Reading a nanobody interface on a Rhizobium MIP18 family-like protein

The surface this nanobody covers is a stretch of strand on its target, a MIP18 family-like domain-containing protein from Rhizobium, together with nearby loops, short pieces of helix and the C-terminal tail. None of the binders here has been made or tested, and both their structures and their binding effects are predictions.

Target sequence: MTTPQPITDSVVLLALRTIHDPEIGTDIVELGLIYQVEIQPDAAVRIVMTTTTRACPASAFIADAVRERLGTIPGIGRITVDLVYEPPWSPDMIGRLVA

Starting nanobody: QVQLVESGGGLVQPGRSLRLSCAASGYTSSILLMAWYRQAPGKQRELVASIFSSGYPNYADSVKGRFTISRDNGKNTVYLQMNSLKPEDTAVYYCNVNPLGYWGQGTQVTVSS

Modelled complex:
Amino acid sequence: MTTPQPITDSVVLLALRTIHDPEIGTDIVELGLIYQVEIQPDAAVRIVMTTTTRACPASAFIADAVRERLGTIPGIGRITVDLVYEPPWSPDMIGRLVA
Amino acid sequence: QVQLVESGGGLVQPGRSLRLSCAASGYTSSILLMAWYRQAPGKQRELVASIFSSGYPNYADSVKGRFTISRDNGKNTVYLQMNSLKPEDTAVYYCNVNPLGYWGQGTQVTVSS
Repeated sequence: MTTPQPITDSVVLLALRTIHDPEIGTDIVELGLIYQVEIQPDAAVRIVMTTTTRACPASAFIADAVRERLGTIPGIGRITVDLVYEPPWSPDMIGRLVA
Repeated sequence: QVQLVESGGGLVQPGRSLRLSCAASGYTSSILLMAWYRQAPGKQRELVASIFSSGYPNYADSVKGRFTISRDNGKNTVYLQMNSLKPEDTAVYYCNVNPLGYWGQGTQVTVSS
């Protein structure tokens, strides 16, 4: 049994890349849906994200997938997912999230 | 404790320029999105511009071509260069990283002849 790895934005983003948008099929980080990753010293994590459509039932599905996937990270604390729609997502955001 | 401090507002005549700054502190991770909002009296708060850590910007139609958002990732600071100011730009300007989170006091911009 190994010591838990520190929770960093890189670890969180890597985990989020395993989640694919069911309509477009691209992972949610590459698609430009992740607007913020906030990590607290106690390893609580807040994800600020959007969806490709505003009033989509799939929004709850994707938010649940994020909570479930991050919940498998050893040592992670409380996980919060905030769905926001400003700025509105557009296809121009694909590949533009992270330097 | 996350803090966002806006500065650079003032009273200027139409056609003039202002540069707003916002310094973010208290973050333990990279800040991906930084944004500027504004709220005029009697109106709802609206997104003006946003910028991802990659430098990719987004602008409201009303400010495209006149305002430029930029950031310094090393300082966790976002800027808004506001050129060709109009009376309609009069508002309190806020920087923000999560619209469902904390909002600062903002900085007043008044454009008046």

Residues are numbered sequentially along each chain, without an antibody numbering scheme. Each step makes one or more substitutions in the incumbent, the best nanobody so far, and is compared with it.

The first step is T28S/S53E. The binder's Thr28, in CDR1, hydrogen-bonds to the backbone of target Ile39, and its Ser53, in CDR2, to that of target Leu97. The variant is predicted to bind far worse. It has no reliable placement on the target, so the lost methyl group cannot be weighed against the added charge.

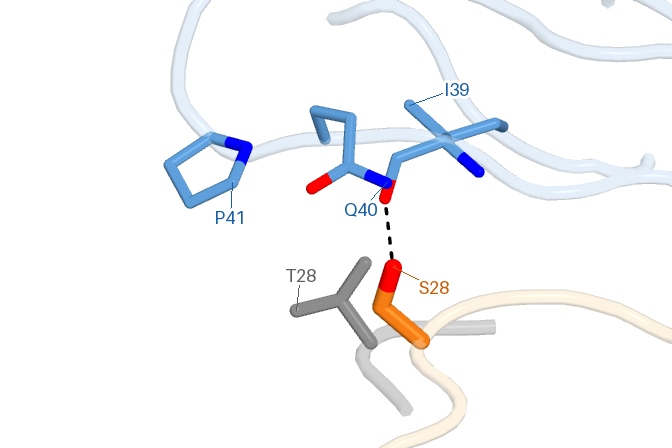
T28S near target Ile39, Gln40 and Pro41, with the old side chain gray, the new one orange and the target's residues blue. Each close-up shows one of several predicted models, with close polar atoms joined by dashes; only those that persist from model to model count as bonds in the text.

N98Y changes a CDR3 asparagine that rests on target Val48 and hydrogen-bonds to Asp82. Predicted binding is far worse. The nanobody adopts a different pose, with its tyrosine against target Pro91, Asp92 and Ile94, suggesting that the ring does not fit the original site.

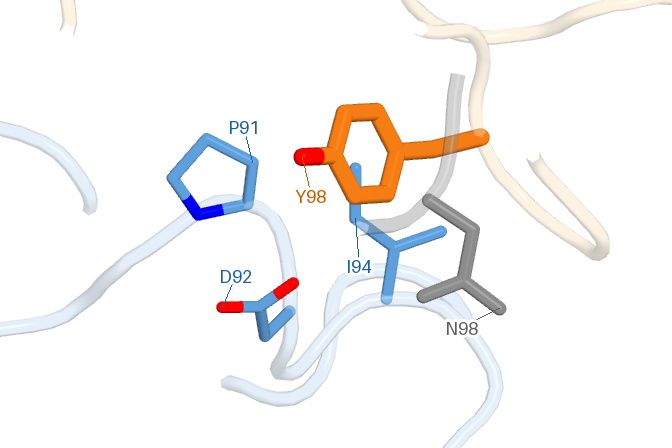
N98Y with target Pro91, Asp92 and Ile94, the old binder laid onto the new pose.

S29I/L32H alters CDR1, where Ser29 hydrogen-bonds to the backbone of target Val37 and Leu32 lies against target Ile34, Tyr35 and Leu97. This pair is predicted to bind far worse, and no dependable pose emerges. Crowding by the isoleucine or a polar histidine on a greasy patch could each be responsible.

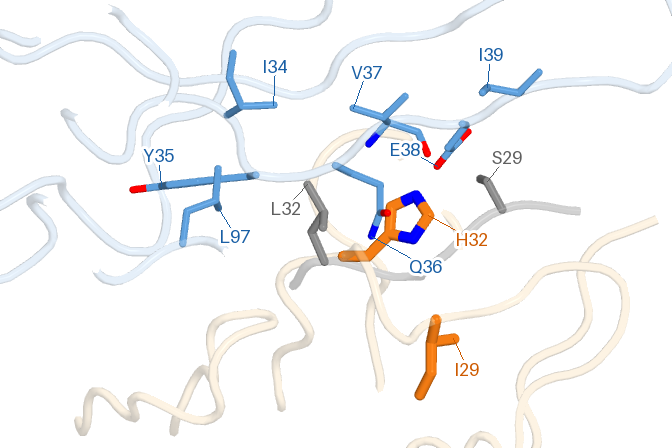
S29I/L32H overlaid on the earlier pose, near target Ile34, Tyr35, Val37 and Leu97.

N98D puts an acid in place of the asparagine that contacts target Val48 and Asp82. The prediction is for worse binding. The aspartate gives up those contacts for a salt bridge with target Arg46, and framework Tyr37 gains contact with target Glu86. Aspartate cannot donate a hydrogen bond as the amide does, and target Asp82 probably repels it.

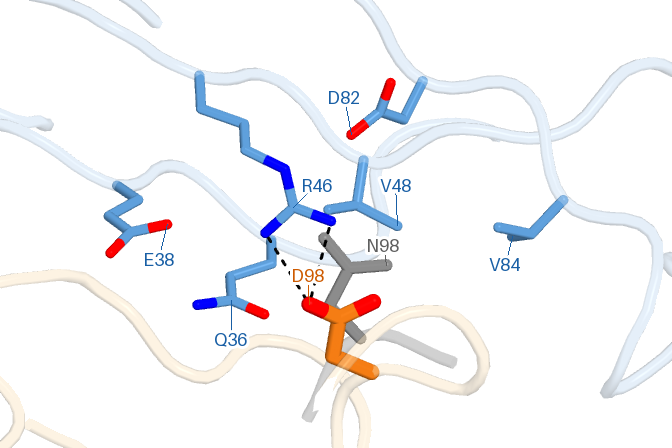
N98D with target Arg46, Val48 and Asp82.

L32S shrinks the leucine covering target Ile34, Tyr35 and Leu97. With this substitution alone, the nanobody is predicted to bind far worse. The complex becomes too uncertain to read, but a small hydroxyl side chain presumably leaves that hydrophobic patch unfilled.

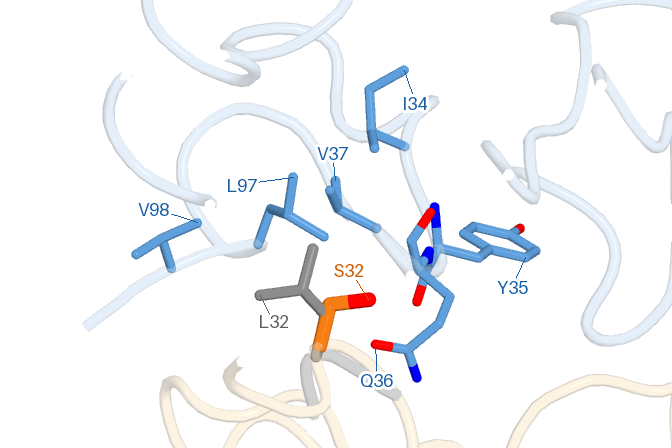
L32S overlaid on the earlier pose, near target Ile34, Tyr35 and Leu97.

P99R/L100F replaces neighbouring CDR3 residues that both lean on target Val84, with Leu100 also touching target Asp82. Far worse binding is predicted, without a trustworthy pose. Both side chains grow and the proline's backbone restraint disappears, so several causes are possible.

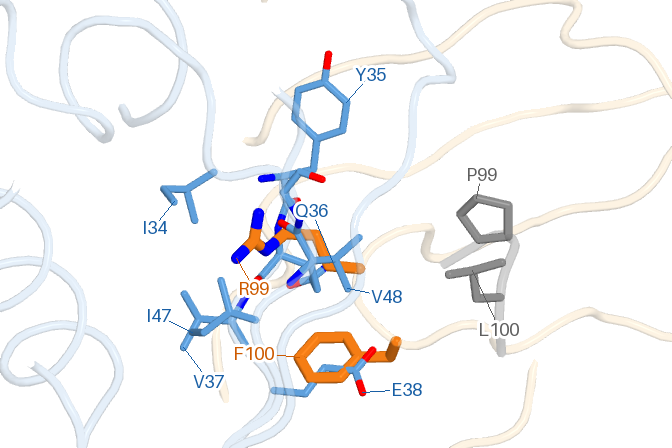
P99R/L100F overlaid on the earlier pose, near target Tyr35, Val37 and Val48.

L33G removes a CDR1 side chain that sits on target Tyr35 and Pro87, at a residue whose backbone also hydrogen-bonds with that of Tyr35. The variant is expected to bind far worse and finds no convincing position. Glycine could still make the backbone bond, so lost packing or added flexibility is the likelier cause.

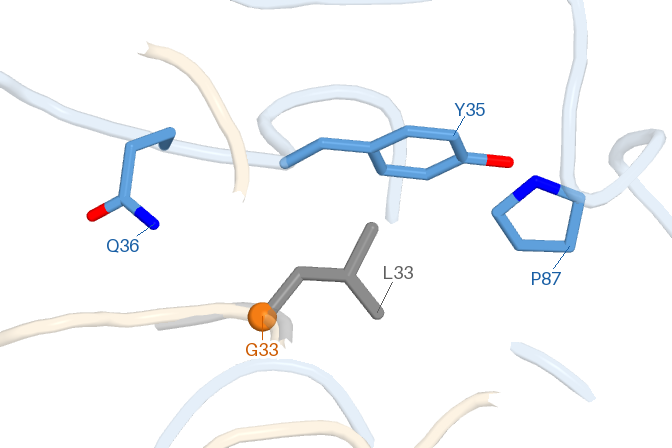
L33G overlaid on the earlier pose, near target Tyr35, Gln36 and Pro87.

In S30A/S54L, the outgoing Ser30 of CDR1 hydrogen-bonds to target Asp9, while Ser54 of CDR2 bonds to the backbone of target Arg96 and touches Val98 and Ala99. Together they are predicted to bind worse. Ala30 only grazes the target and Leu54 just leans on target Arg96. Each has lost a hydrogen-bonding hydroxyl, and either loss may matter.

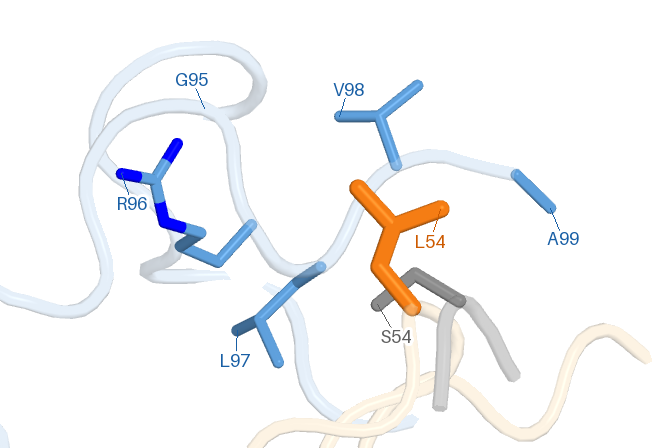
S54L beside the target's tail, Gly95 to Ala99.

S29G takes away the serine side chain that bonds to the backbone of target Val37. This design is predicted to bind better and becomes the incumbent. Gly29 merely brushes target Asp9, Val37 and Ile39, and the binder's Thr28 loses its bond to Ile39. The contacts do not explain the gain, though glycine may allow CDR1 a more relaxed conformation.

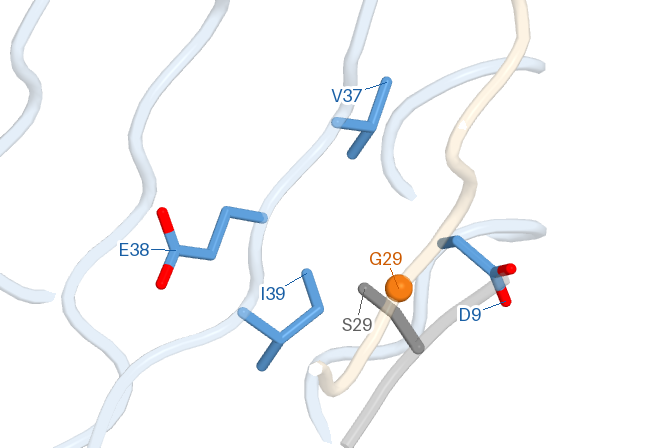
S29G with target Asp9, Val37 and Ile39.

L33M/Y56V changes the leucine on target Tyr35 and Pro87 and a CDR2 tyrosine lying against target Asp92 and Arg96. Predicted binding is better, and both substitutions are carried forward. Met33 keeps the leucine's contacts and extends to target Met93, while Val56 retains only Asp92. The binder's Phe52 trades target Arg96 for Gly32, and its Ser53 and Ser54 lose their bonds to the tail. Methionine's longer, flexible chain may fill the hydrophobic space better, although the valine could also contribute.

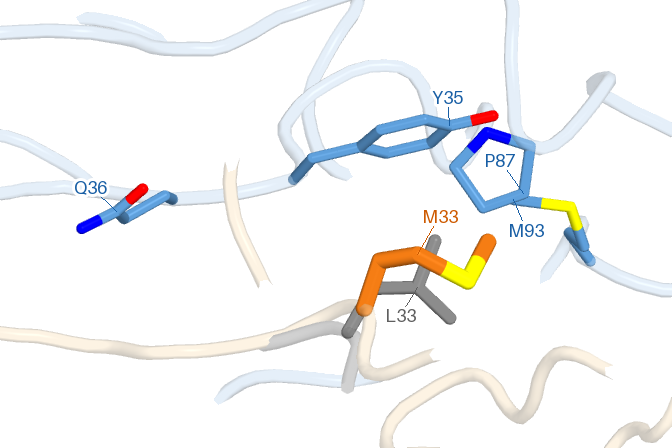
L33M with target Tyr35, Pro87 and Met93.

S54G/V56Y acts on a serine that now scarcely reaches target Leu97 and the valine on target Asp92. The result is predicted to bind worse. Yet Gly54 and Ser53 both hydrogen-bond to the backbone of target Leu97, Tyr56 regains target Arg96, and Phe52 meets target Tyr35. These added contacts leave the decline unexplained.

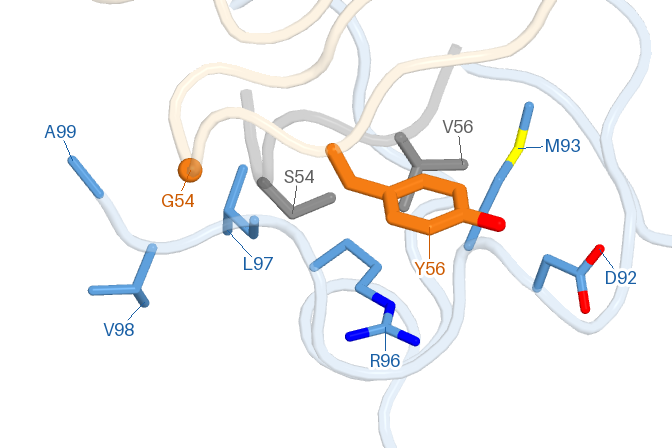
S54G/V56Y with target Asp92, Arg96 and Leu97.

M33L/S53L replaces the methionine spanning target Tyr35, Pro87 and Met93, along with a serine in faint contact with target Leu97. Binding is predicted to be far worse. Leu33 falls short of target Met93, and Leu53 makes no better contact than the serine. The binder's Leu32 and Phe52 lose target Ile34 and Gly32, respectively, although Phe52 and Ser54 recover Arg96. Looser hydrophobic packing is a plausible cause.

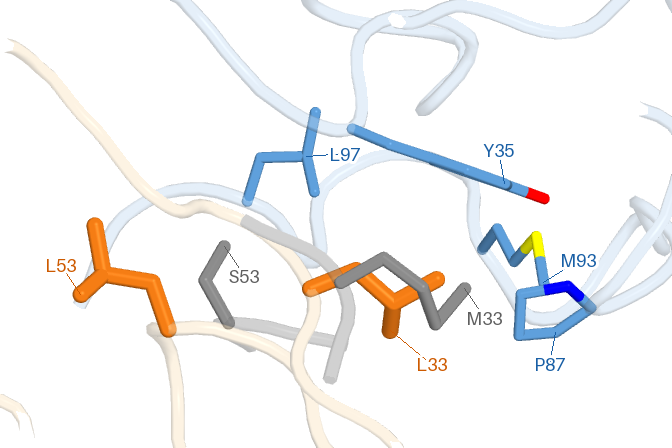
M33L/S53L with target Tyr35, Pro87, Met93 and Leu97.

S54I enlarges the other serine that hardly touches target Leu97. The nanobody is predicted to bind far worse. Ile54 lies along the target's tail from Arg96 to Ala99, while framework Leu47 loses target Glu86. A branched side chain here may strain CDR2 or shift the binder, at a cost the new packing does not repay.

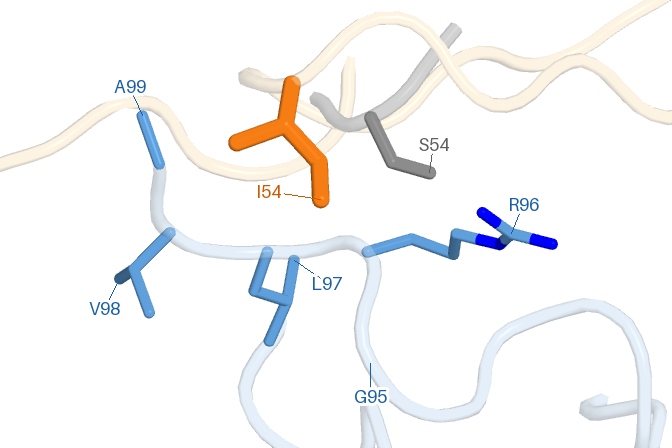
S54I beside target Arg96, Leu97, Val98 and Ala99.

M33L/S54G again exchanges the methionine that reaches target Met93, this time with the serine skimming target Leu97. Far worse binding is the prediction. Leu33 misses target Met93 and Gly54 only grazes Arg96, though the binder's Phe52 gains target Tyr35. Both returns to leucine fare badly, which points toward Met33 being useful without isolating its effect.

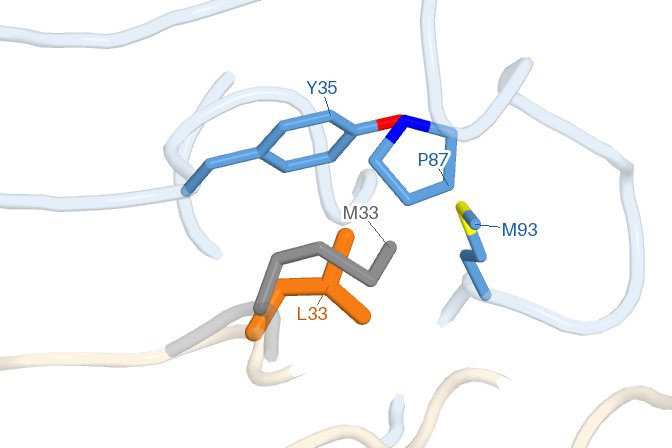
M33L with target Tyr35, Pro87 and Met93.

F52L/L100N changes the CDR2 ring that contacts target Gly32, Met93 and Leu97, and the CDR3 leucine on target Asp82 and Val84. This variant is predicted to bind far worse. Leu52 holds only target Met93, which the binder's Met33 now loses, and Asn100 makes faint contact with target Leu83 and Val84. Hydrophobic cover thins at both sites, so either could account for the drop.

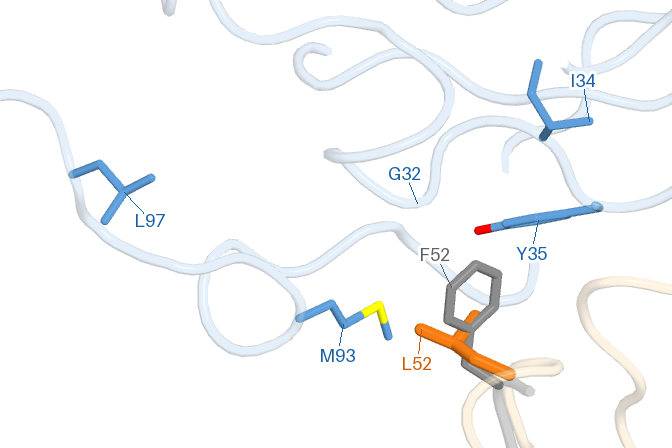
F52L with target Gly32, Met93 and Leu97.

L32Y/S54G replaces the leucine that currently lies on target Ile34 and Tyr35, pairing with the latter's backbone, and the serine at the edge of target Leu97. The pair is predicted to bind better and becomes the incumbent. Tyr32 keeps the leucine's contacts and adds target Leu13 and Leu97, while the backbone of Gly54 hydrogen-bonds with target Arg96. The binder's Ile31, Phe52 and Ser53 gain target Gln36, Arg96 and Leu97, respectively. The ring probably fills the hydrophobic patch more fully, and glycine may let the tail approach. Since S54G also appears in two losing pairs, its own contribution is uncertain.

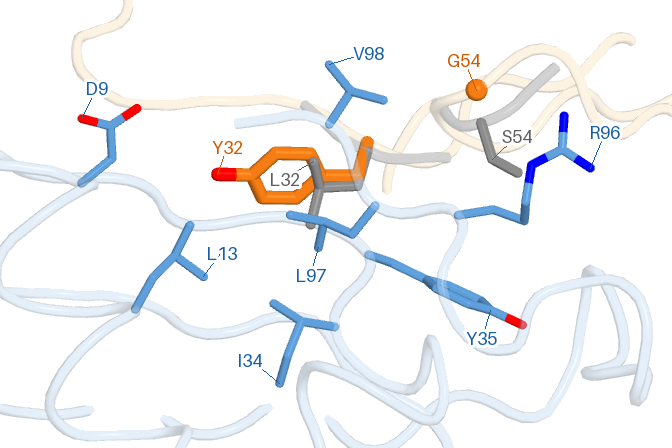
L32Y/S54G with target Leu13, Ile34, Tyr35, Arg96 and Leu97.

P99E swaps the proline resting on target Val84 for an acid. It is predicted to bind far worse, with no credible pose. As with the earlier arginine, a charged, flexible residue may be a poor replacement for a rigid nonpolar ring.

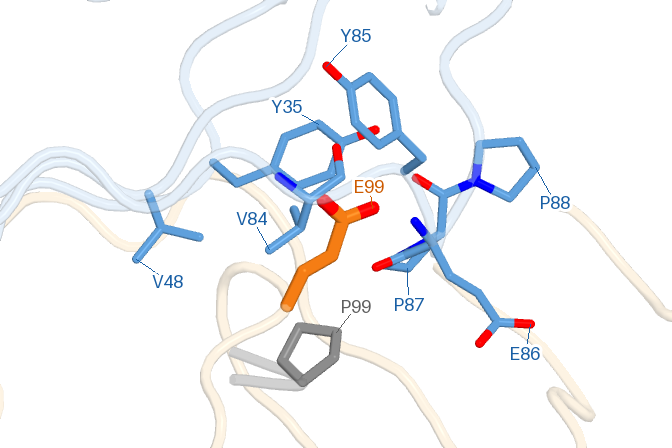
P99E overlaid on the earlier pose, near target Val48, Val84 and Glu86.

Y32R/G54Y replaces the tyrosine among target Leu13, Ile34, Tyr35 and Leu97, and the glycine bonded to target Arg96. Predicted binding is far worse. Arg32 bonds to the backbone of target Ile34 and touches Tyr35 and Gln36 but abandons both leucines, while Tyr54 leans on target Arg96 without the glycine's bonds. The binder's Thr28 loses target Ile39 and Ser30 stops packing on Asp9, although Phe52 and Asn58 gain contacts around target Pro87. Charge in the hydrophobic patch and bulk beside the tail may both hurt.

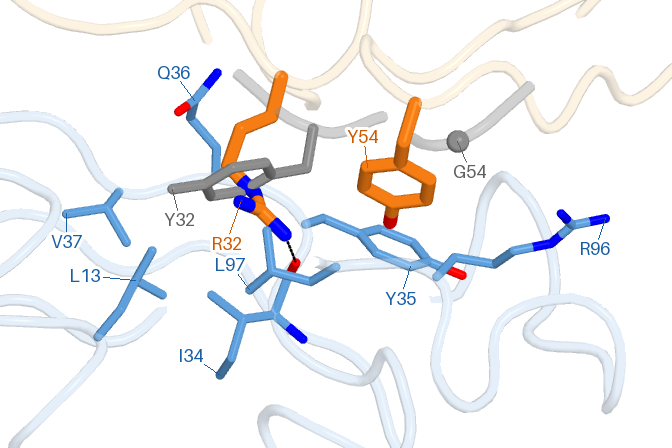
Y32R/G54Y with target Leu13, Ile34, Tyr35, Arg96 and Leu97.

The best design overall carries S29G/L32Y/L33M/S54G/Y56V. It is predicted to bind far better than the starting nanobody, and its interface is modelled with confidence.

Final nanobody: QVQLVESGGGLVQPGRSLRLSCAASGYTGSIYMMAWYRQAPGKQRELVASIFSGGVPNYADSVKGRFTISRDNGKNTVYLQMNSLKPEDTAVYYCNVNPLGYWGQGTQVTVSS

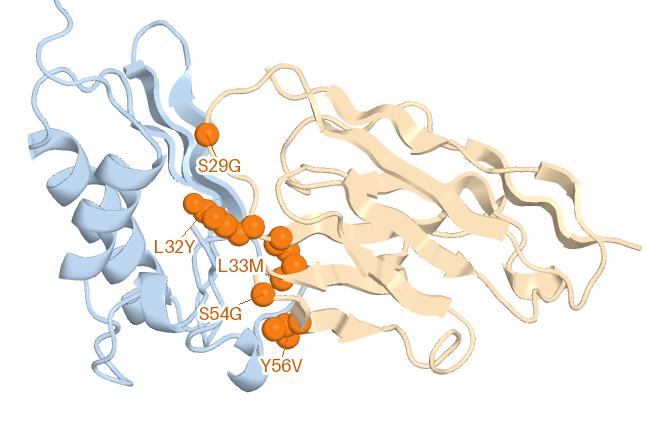
The final complex, with the target pale blue, the binder pale orange and side chains that differ from the start as orange spheres.

The predictions favor a CDR1 that pairs its backbone with the target strand at Tyr35, Val37 and Ile39, with glycine at binder position 29 and Ser30 bonded to target Asp9. Large, mostly nonpolar side chains carry the centre of the interface. Tyr32 covers target Leu13, Ile34, Tyr35 and Leu97, Met33 spans target Tyr35, Pro87 and Met93, and Phe52 meets target Met93 and Leu97. Beside the target's tail, the preferred CDR2 is compact, with Ser53, Gly54 and Val56, although these and the tyrosine and methionine were only tested in combinations. In CDR3, the predictions favor the neutral amide of Asn98 against target Asp82, with Pro99 and Leu100 on target Val84.

They argue against small or charged residues at binder position 32, glycine at 33, bulk at 54, an acid or large ring at 98, and charge in place of Pro99. They also caution against choosing a substitution merely because it adds a contact, since a new salt bridge and wider packing on the tail each come with worse predicted binding.